# Fitting a helical minibinder to an SCP2 domain

The site on this SCP2 domain-containing protein from Neobacillus massiliamazoniensis posed a mixed chemical problem. Leucines, isoleucines and a phenylalanine lay among arginines and acidic residues, so a binder had to cover greasy surface in the company of charges that are costly to take out of water.

Target sequence: MDEAVQTFINELKGREDLLQLVTNTEFQLSFFCGNQIFRMAFQNGDVFLLYEEDELLMNNKISGKQKELEELLEGKETLRSLMRKKQLMVSAPFRTILLLESIFYLTKASGSLREII

Starting minibinder, 93 residues: SLMGAAIANPALLLRVVDKMNERGFTSMEKQSKAVDAIMKKFRELVKQLDPDIVQRGIEELANNEEILDKFVSKIVNPEGPVEFFEKFVRQFQ

Co-folded model of the target and the binder:
């Protein structure tokens, strides 16, 4: 999990086209994987690790087993597909779910968002 | 994959949800159904038309507030948004 989270963050930081989607949003996301919690913040068109919960940011939560969370972070499965299969549990507004789904799925994709269509 | 193509314009889908929230359609179930219907229509049109024409239609819809408002206003009818988008995209042929 630690490696998958760090790899995702490092790759997303290089995706200026995707970071534009979070320019006007500020929230945190907590992954619950067994007894481990991994947190990241989306602020001011940037993404970074949090070591503690940020009381000023809206907290969104994704819970699941390591394998399914890694599949999400690696862009191998979409967030809503994993939710429908009940392999992940998500606590977030629907808009945030759509945003996260796009970011997780497209971070590993090459080229611009337009080229993926 | 078809799922990847369906996610490819998150800006439009996010704006649709924003417009639904502004109009008081805040149910996650209704928003999810609207997004799924829109994505299904995008996939259908890409099979029938030049993908570049469909992509242009999506970008024009995402970038034009008046057209987007008209599109979202049709969501109150089950078939309205789907028919509106199809006619909109076909004008670029």
């Amino acid at each position: 999990m630690d490696e998958a989270v760090q790899t995702f963050i490092n790759e997303l930081k290089g995706r200026e086209d995707l970071l534009q989607l979070v320019t006007n949003t500020e929230f945190q996301l907590s992954f619950f994987c067994g007894n481990q919690i991994f947190r990241m913040a989306f602020q001011n068109g940037d993404v970074f690790l949090l070591y503690e919960e940020d009381e000023l940011l809206m907290n969104n939560k994704i819970s699941g087993k390591q394998k399914e969370l890694e599949e999400l972070l690696e862009g191998k499965e979409t967030l809503r597909s994993l939710m429908r299969k009940k392999q992940l549990m998500v606590s977030a507004p629907f808009r945030t779910i759509l945003l996260l789904e796009s970011i997780f799925y497209l971070t590993k994709a090459s080229g611009s968002l337009r080229e993926i269509i | 994959s078809l799922m990847g193509a369906a996610i490819a314009n998150p800006a439009l889908l996010l704006r649709v949800v924003d417009k639904m929230n502004e109009r008081g359609f805040t149910s996650m179930e209704k928003q999810s159904k609207a997004v799924d219907a829109i994505m299904k229509k995008f996939r259908e049109l890409v099979k029938q038309l030049d993908p570049d024409i469909v992509q242009r239609g999506i970008e024009e819809l995402a970038n034009n507030e008046e057209i987007l408002d008209k599109f979202v206003s049709k969501i109150v009818n089950p078939e309205g948004p789907v028919e509106f988008f199809e006619k909109f995209v076909r004008q670029f042929q």

Binding was never measured; every structure and outcome here was computed. Each round tested one or more swaps on the template, meaning the best design so far. Target residues are labelled as such, and all others belong to the binder.

## Helix 2 and the target's arginines

Round 1 tried S32D on helix 2, where Ser32 rested against target Phe94. The result was predicted to bind more tightly than the starting design. Asp32 kept that contact and formed salt bridges with target Arg80 and Arg84, so pairing a carboxylate with this positive patch probably explained the gain. This became the template.

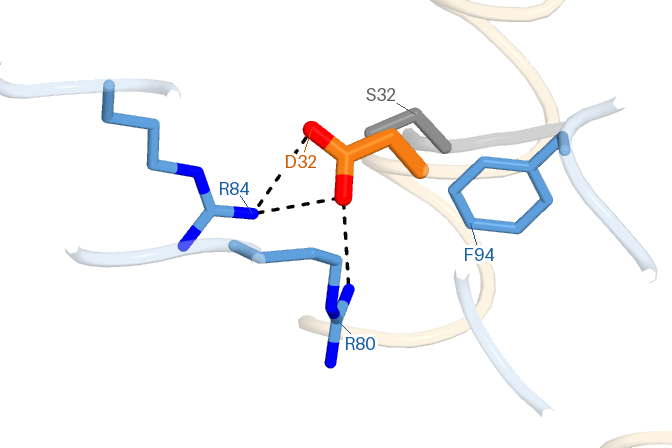
S32D, with the old side chain in gray, the new one in orange, and target Arg80, Arg84 and Phe94 in blue. Here and below, any dashes link polar atoms that lie close in one sampled model; the text follows the consensus of the predictions, so the two can differ.

Round 2 was P10V/D36Y. Pro10 on helix 1 touched target Leu21 and Ser102, while Asp36 by now paired with target Arg80 and Arg84. The modelled interface came out better than the template's, and both swaps were kept. Val10 had the same partners as proline, Tyr36 found no steady partner, and Asp32 lost its bridge to target Arg84. The binder also shifted, taking Met28 off target Ile97 but bringing Leu2 onto target Leu113 and Met3 onto target Leu106 and Leu113. That added hydrophobic contact may have outweighed the lost bridges, though neither swap could be credited alone.

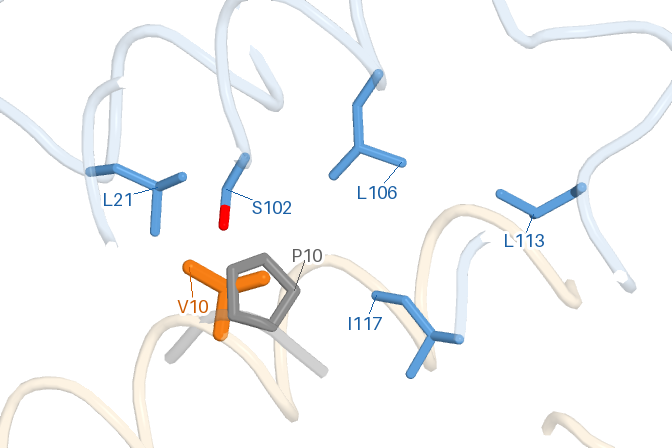
P10V, shown with target Leu21, Ser102, Leu106 and Leu113.

## Helix 1 along the target's leucines

Round 3 made the single swap L14W, at a leucine lying against target Arg95, Leu98 and Leu99. It was predicted to be strongly unfavorable for binding and was dropped. Trp14 hydrogen-bonded to the backbone of target Arg95 but no longer touched target Leu98, and Val17 came away from target Arg95. The indole was probably too bulky for a spot that leucine filled neatly.

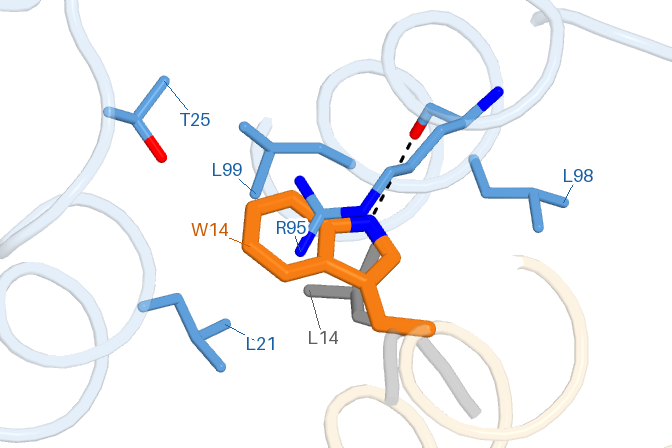
L14W among target Arg95, Leu98 and Leu99.

Round 4 combined L2F/V10L/Q31M. Leu2 touched target Leu113, Val10 target Leu21 and Ser102, and Gln31 target Phe94. Computed affinity declined sharply, so the template stood. Each new residue kept the old partners, with Phe2 adding target Ile116 and Leu10 adding target Leu98. However, Ile7 lost target Leu21, Leu14 lost target Leu99, and Phe42 lost target Ile117. The larger Leu10 may have crowded its neighbors, although the swaps were not separated.

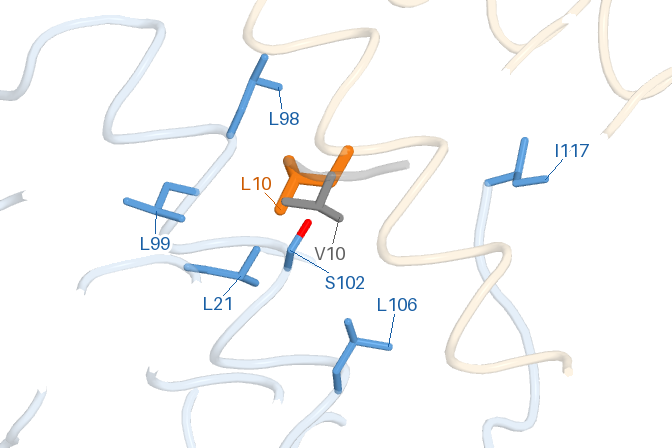
V10L beside target Leu21, Leu98 and Ser102.

Round 5 tested M3R/I7L. In the template, Met3 covered target Leu106 and Leu113, and Ile7 lay on target Asp17, Leu18 and Leu21. With this pair in place, the binder was expected to underperform the template, and it was set aside. Arg3 formed a salt bridge with target Asp17 and a hydrogen bond to the backbone of target Leu106, but sat near target Arg15. Leu7 traded target Leu21 for target Leu106. Charge repulsion and lost packing plausibly cost more than the polar contacts returned.

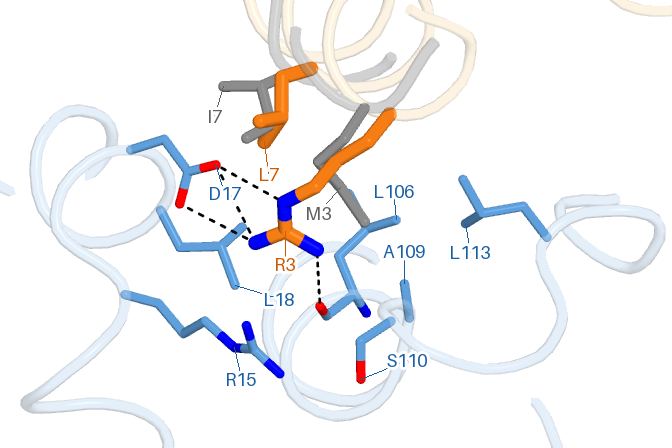
M3R/I7L with target Arg15, Asp17, Leu18, Leu106 and Leu113.

## Both helices around target Phe94, Leu98 and Leu21

Round 6 introduced V35Y/M39F on helix 2. Val35 sat against target Phe94 and Leu98, while Met39 only grazed target Arg80 and Ile117. In the model this binder gripped the target far worse, and it was discarded. Tyr35 hydrogen-bonded to target Ser102 and kept target Leu98 but left target Phe94, while Phe39 reached target Ile117. Leu14 lost target Leu98, suggesting that the added aromatic bulk disturbed packing shared by the two helices.

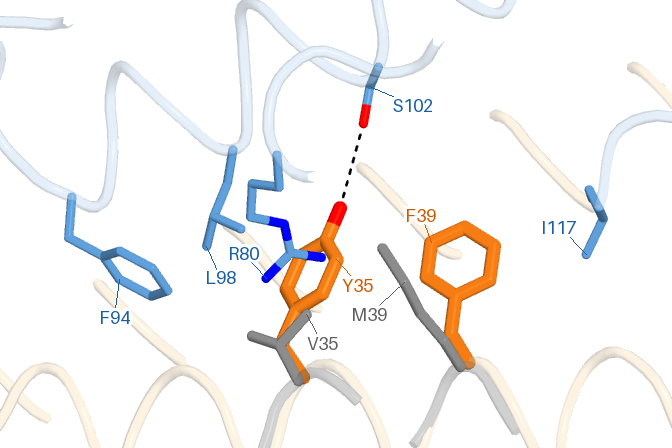
V35Y/M39F with target Phe94, Leu98, Ser102 and Ile117.

Round 7 was N9Y/V17M. Asn9 had no stable contact with the target, and Val17 touched target Phe94 and Arg95. The result was a looser predicted binder than the template, which stayed. Tyr9 also found no partner and Met17 kept valine's, but Leu14 lost target Leu98 and Phe42 lost target Ile117. The longer methionine may have nudged the surrounding packing apart.

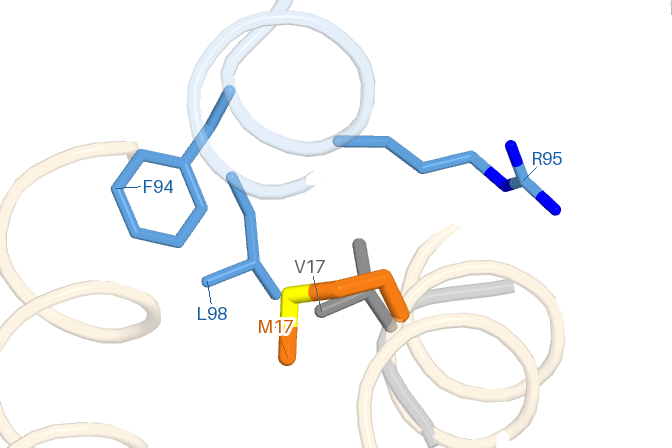
V17M next to target Phe94, Arg95 and Leu98.

Round 8 tried I7R alone, replacing the isoleucine that lay on target Asp17, Leu18 and Leu21. The computed interface was far worse than the template's, and the swap was rejected. Arg7 still touched target Leu21 and hydrogen-bonded to target Gln20, but it lost the other contacts and made no salt bridge with target Asp17. This spot apparently needed hydrophobic cover despite the nearby acid.

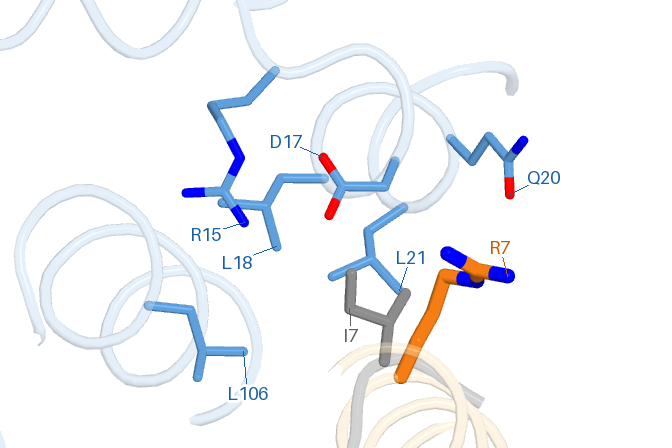
I7R with target Asp17, Leu18, Gln20 and Leu21.

Round 9 combined L2Y/M28R/R43Y. Leu2 touched target Leu113, Met28 touched target Phe94, and Arg43 leaned on target Ile117 while hydrogen-bonding to its backbone. The set was predicted to be neutral for binding and was not adopted. Tyr2 and Arg28 kept the old partners, Arg28 added a hydrogen bond to the backbone of target Ala92, and Tyr43 moved onto target Leu113 and Ile116. Met3 exchanged target Leu113 for target Ala109. Either these positions were tolerant, or gains and losses cancelled.

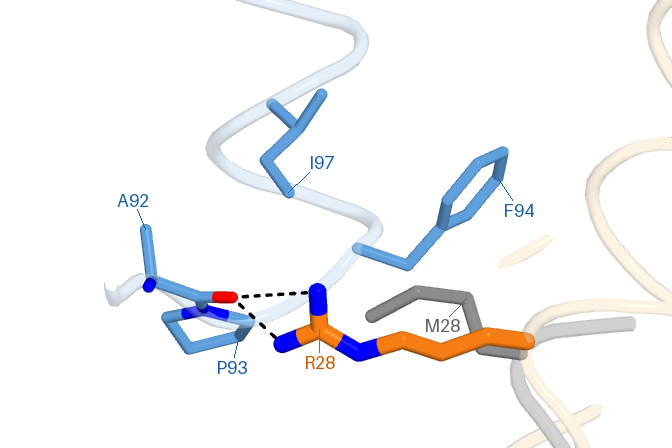
M28R near target Ala92, Phe94 and Ile97.

Round 10 tested L13V, at a leucine that just brushed target Leu98. Predicted affinity held steady, leaving the template unchanged. Val13 brushed the same residue, so the position probably contributed little. Leu14 lost its contact with target Leu98 here too, a sign that this loss alone could not explain the earlier declines.

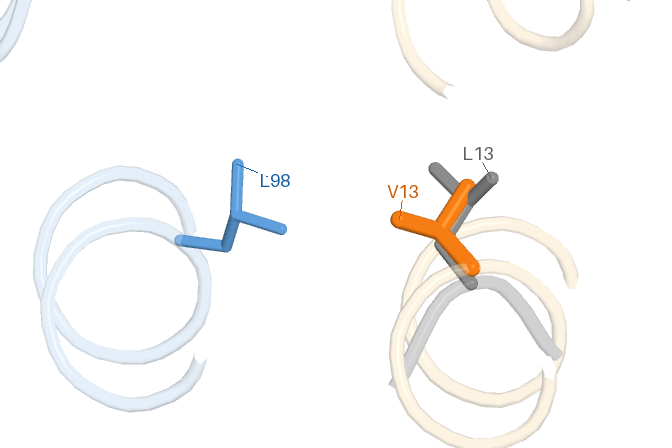
L13V beside target Leu98.

Round 11 paired Q31K/F42L, where Gln31 touched target Phe94 and Phe42 touched target Ile117. The modelled binder fell short of the template and was dropped. Lys31 stayed on target Phe94, while Leu42 made no lasting contact. A positive charge near the target's arginines or the missing aromatic ring might have mattered, but the contacts did not settle it.

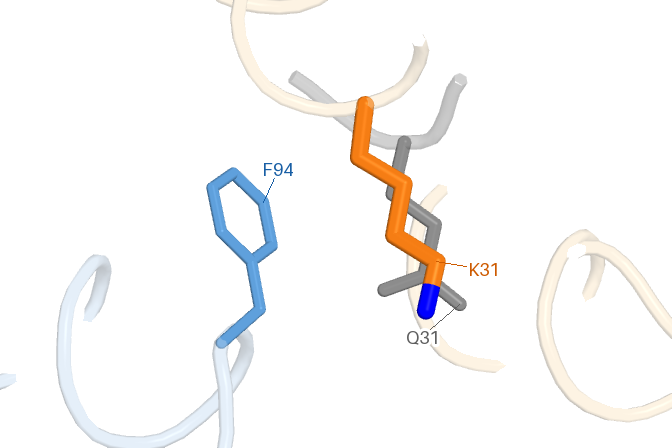
Q31K beside target Phe94.

Round 12 was L2R/V17M, with Leu2 starting on target Leu113 and Val17 on target Phe94 and Arg95. This binder was predicted to grip the target worse, so the template remained. Both new residues kept those partners, and only the contact of Phe42 with target Ile117 disappeared. A second decline involving Met17 cast suspicion on its length, though it was never tested alone.

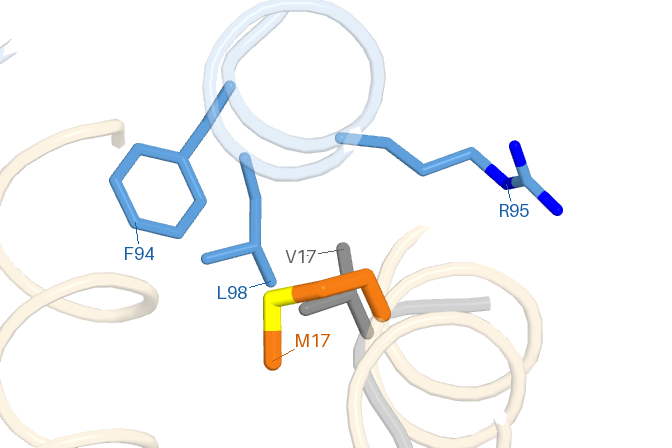
V17M with target Phe94, Arg95 and Leu98.

Round 13 placed A6P/L13H/L14A in helix 1. Ala6 had no regular partner, Leu13 skimmed target Leu98, and Leu14 nestled among target Arg95, Leu98 and Leu99. The result was predicted to be a far looser binder and was discarded. It could not be placed on the target reliably, so no new contacts could be read. Shrinking Leu14 probably removed important packing, but proline may also have distorted the helix, and histidine added polarity.

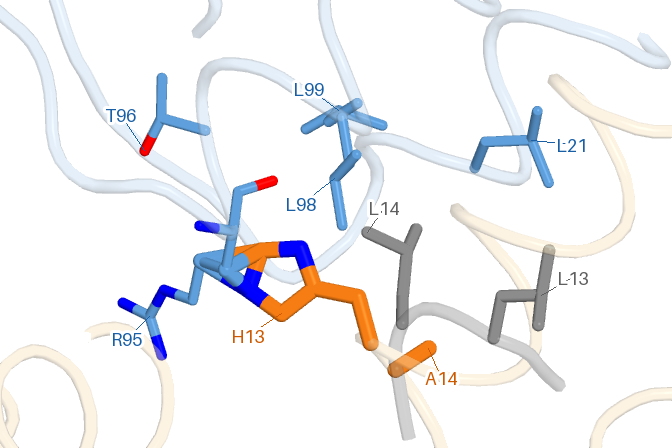
L13H/L14A with target Arg95, Leu98 and Leu99.

## The target's C-terminal tail and neighboring surfaces

Round 14 tried M39I/F42Y/Q55K. Met39 lightly touched target Arg80 and Ile117, Phe42 rested on target Ile117, and Gln55 on helix 3 had no steady contact. The predicted interface was about equal to the template's, and the swaps were not kept. Ile39 and Tyr42 both met target Ile117, Arg43 stopped packing against it, and Met3 gained target Ala109. Lys55 stayed unengaged. Contact with the tail seemed to have been merely redistributed.

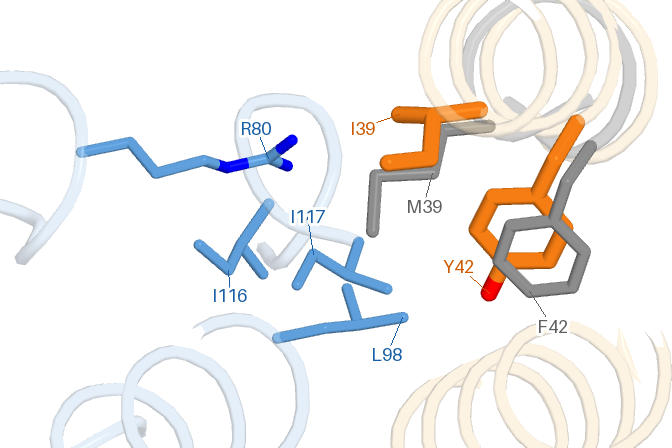
M39I/F42Y with target Arg80, Ile116 and Ile117.

Round 15 was L2M/V17A, again changing the leucine on target Leu113 and the valine on target Phe94 and Arg95. The pair was computed to be strongly unfavorable for binding and was rejected. Met2 kept its partner, but Ala17 reached only target Arg95. Met3 lost target Leu113 and Phe42 lost target Ile117, although Met28 regained target Ile97. The likeliest reading was that alanine was too small to cover target Phe94.

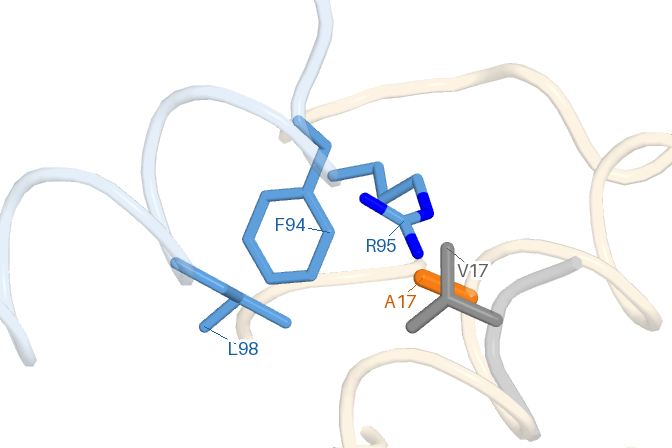
V17A facing target Phe94, Arg95 and Leu98.

Round 16 tested L2V/R43I. Leu2 touched target Leu113, and Arg43 held target Ile117 through packing and a backbone hydrogen bond. Expected affinity stayed about level, and the template was retained. Val2 and Ile43 touched the same residues, without the hydrogen bond, and Phe42 slipped off target Ile117. Those tail interactions appeared to be worth little, perhaps because a chain end is mobile.

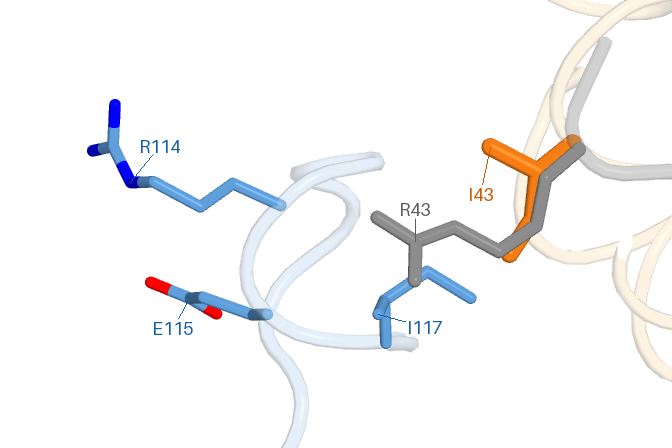
R43I near target Arg114, Glu115 and Ile117.

Round 17 made R43M alone, replacing the same arginine on target Ile117. The binder was predicted to match the template, which stayed. Met43 only skimmed target Ile116 and Ile117, and Phe42 again lost its contact. As a single swap, this was the cleanest evidence that the hydrogen bond from Arg43 was dispensable.

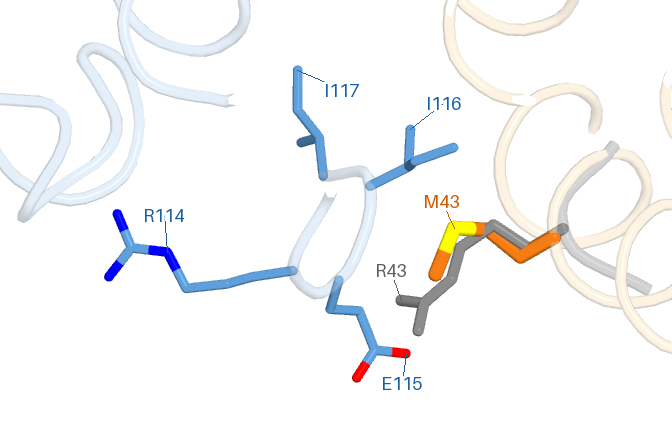
R43M near target Ile116 and Ile117.

Round 18 combined Y36D/M39K/V46L on helix 2. Neither Tyr36 nor Val46 had a steady partner, and Met39 grazed target Arg80 and Ile117. This binder was predicted to grip the target better, and all three swaps were kept. The restored Asp36 bridged to target Arg80 and Arg84, and Asp32 recovered its bridge to target Arg84. Lys39 paired with target Glu101 despite sitting near target Arg80. Leu46 made no stable contact, and Ile7 lost target Leu21. The richer charge network was the likely cause, though no swap was isolated.

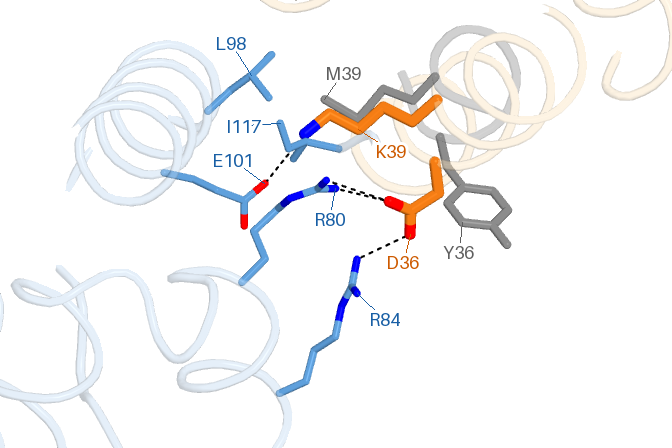
Y36D/M39K with target Arg80, Arg84 and Glu101.

## The whole interface

The round 18 design was the best overall and was predicted to bind far better than the start, with a confidently modelled interface. It carried P10V/S32D/M39K/V46L, position 36 having returned to aspartate.

Final sequence: SLMGAAIANVALLLRVVDKMNERGFTSMEKQDKAVDAIKKKFRELLKQLDPDIVQRGIEELANNEEILDKFVSKIVNPEGPVEFFEKFVRQFQ

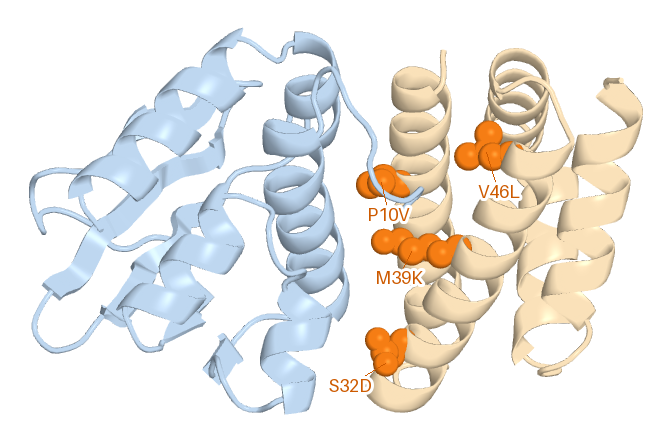
The final complex, with the target in pale blue, the binder in pale orange, and side chains that differ from the start as orange spheres.

The predictions favored a core of modestly sized aliphatic side chains: Leu14, Val17 and Val35 over target Phe94, Arg95, Leu98 and Leu99, with Val10 on target Leu21, Ile7 on target Leu18, and Met3 on target Leu106 and Leu113. Around that core they favored complementary charges, with Asp32 and Asp36 facing target Arg80 and Arg84, and Lys39 facing target Glu101. Of these, only Asp32 was tested alone. Asp18 paired with target Arg95 but was never varied.

Position 43 accepted several side chains, and position 13 accepted valine. The predictions argued against tryptophan at 14 and arginine at 7. Less certainly, because they came with other swaps, they also disfavored alanine at 14, alanine or methionine at 17, arginine at 3, and extra bulk at 10 or 35. In the core, a new hydrogen bond never made up for giving up a well-fitted hydrophobic side chain.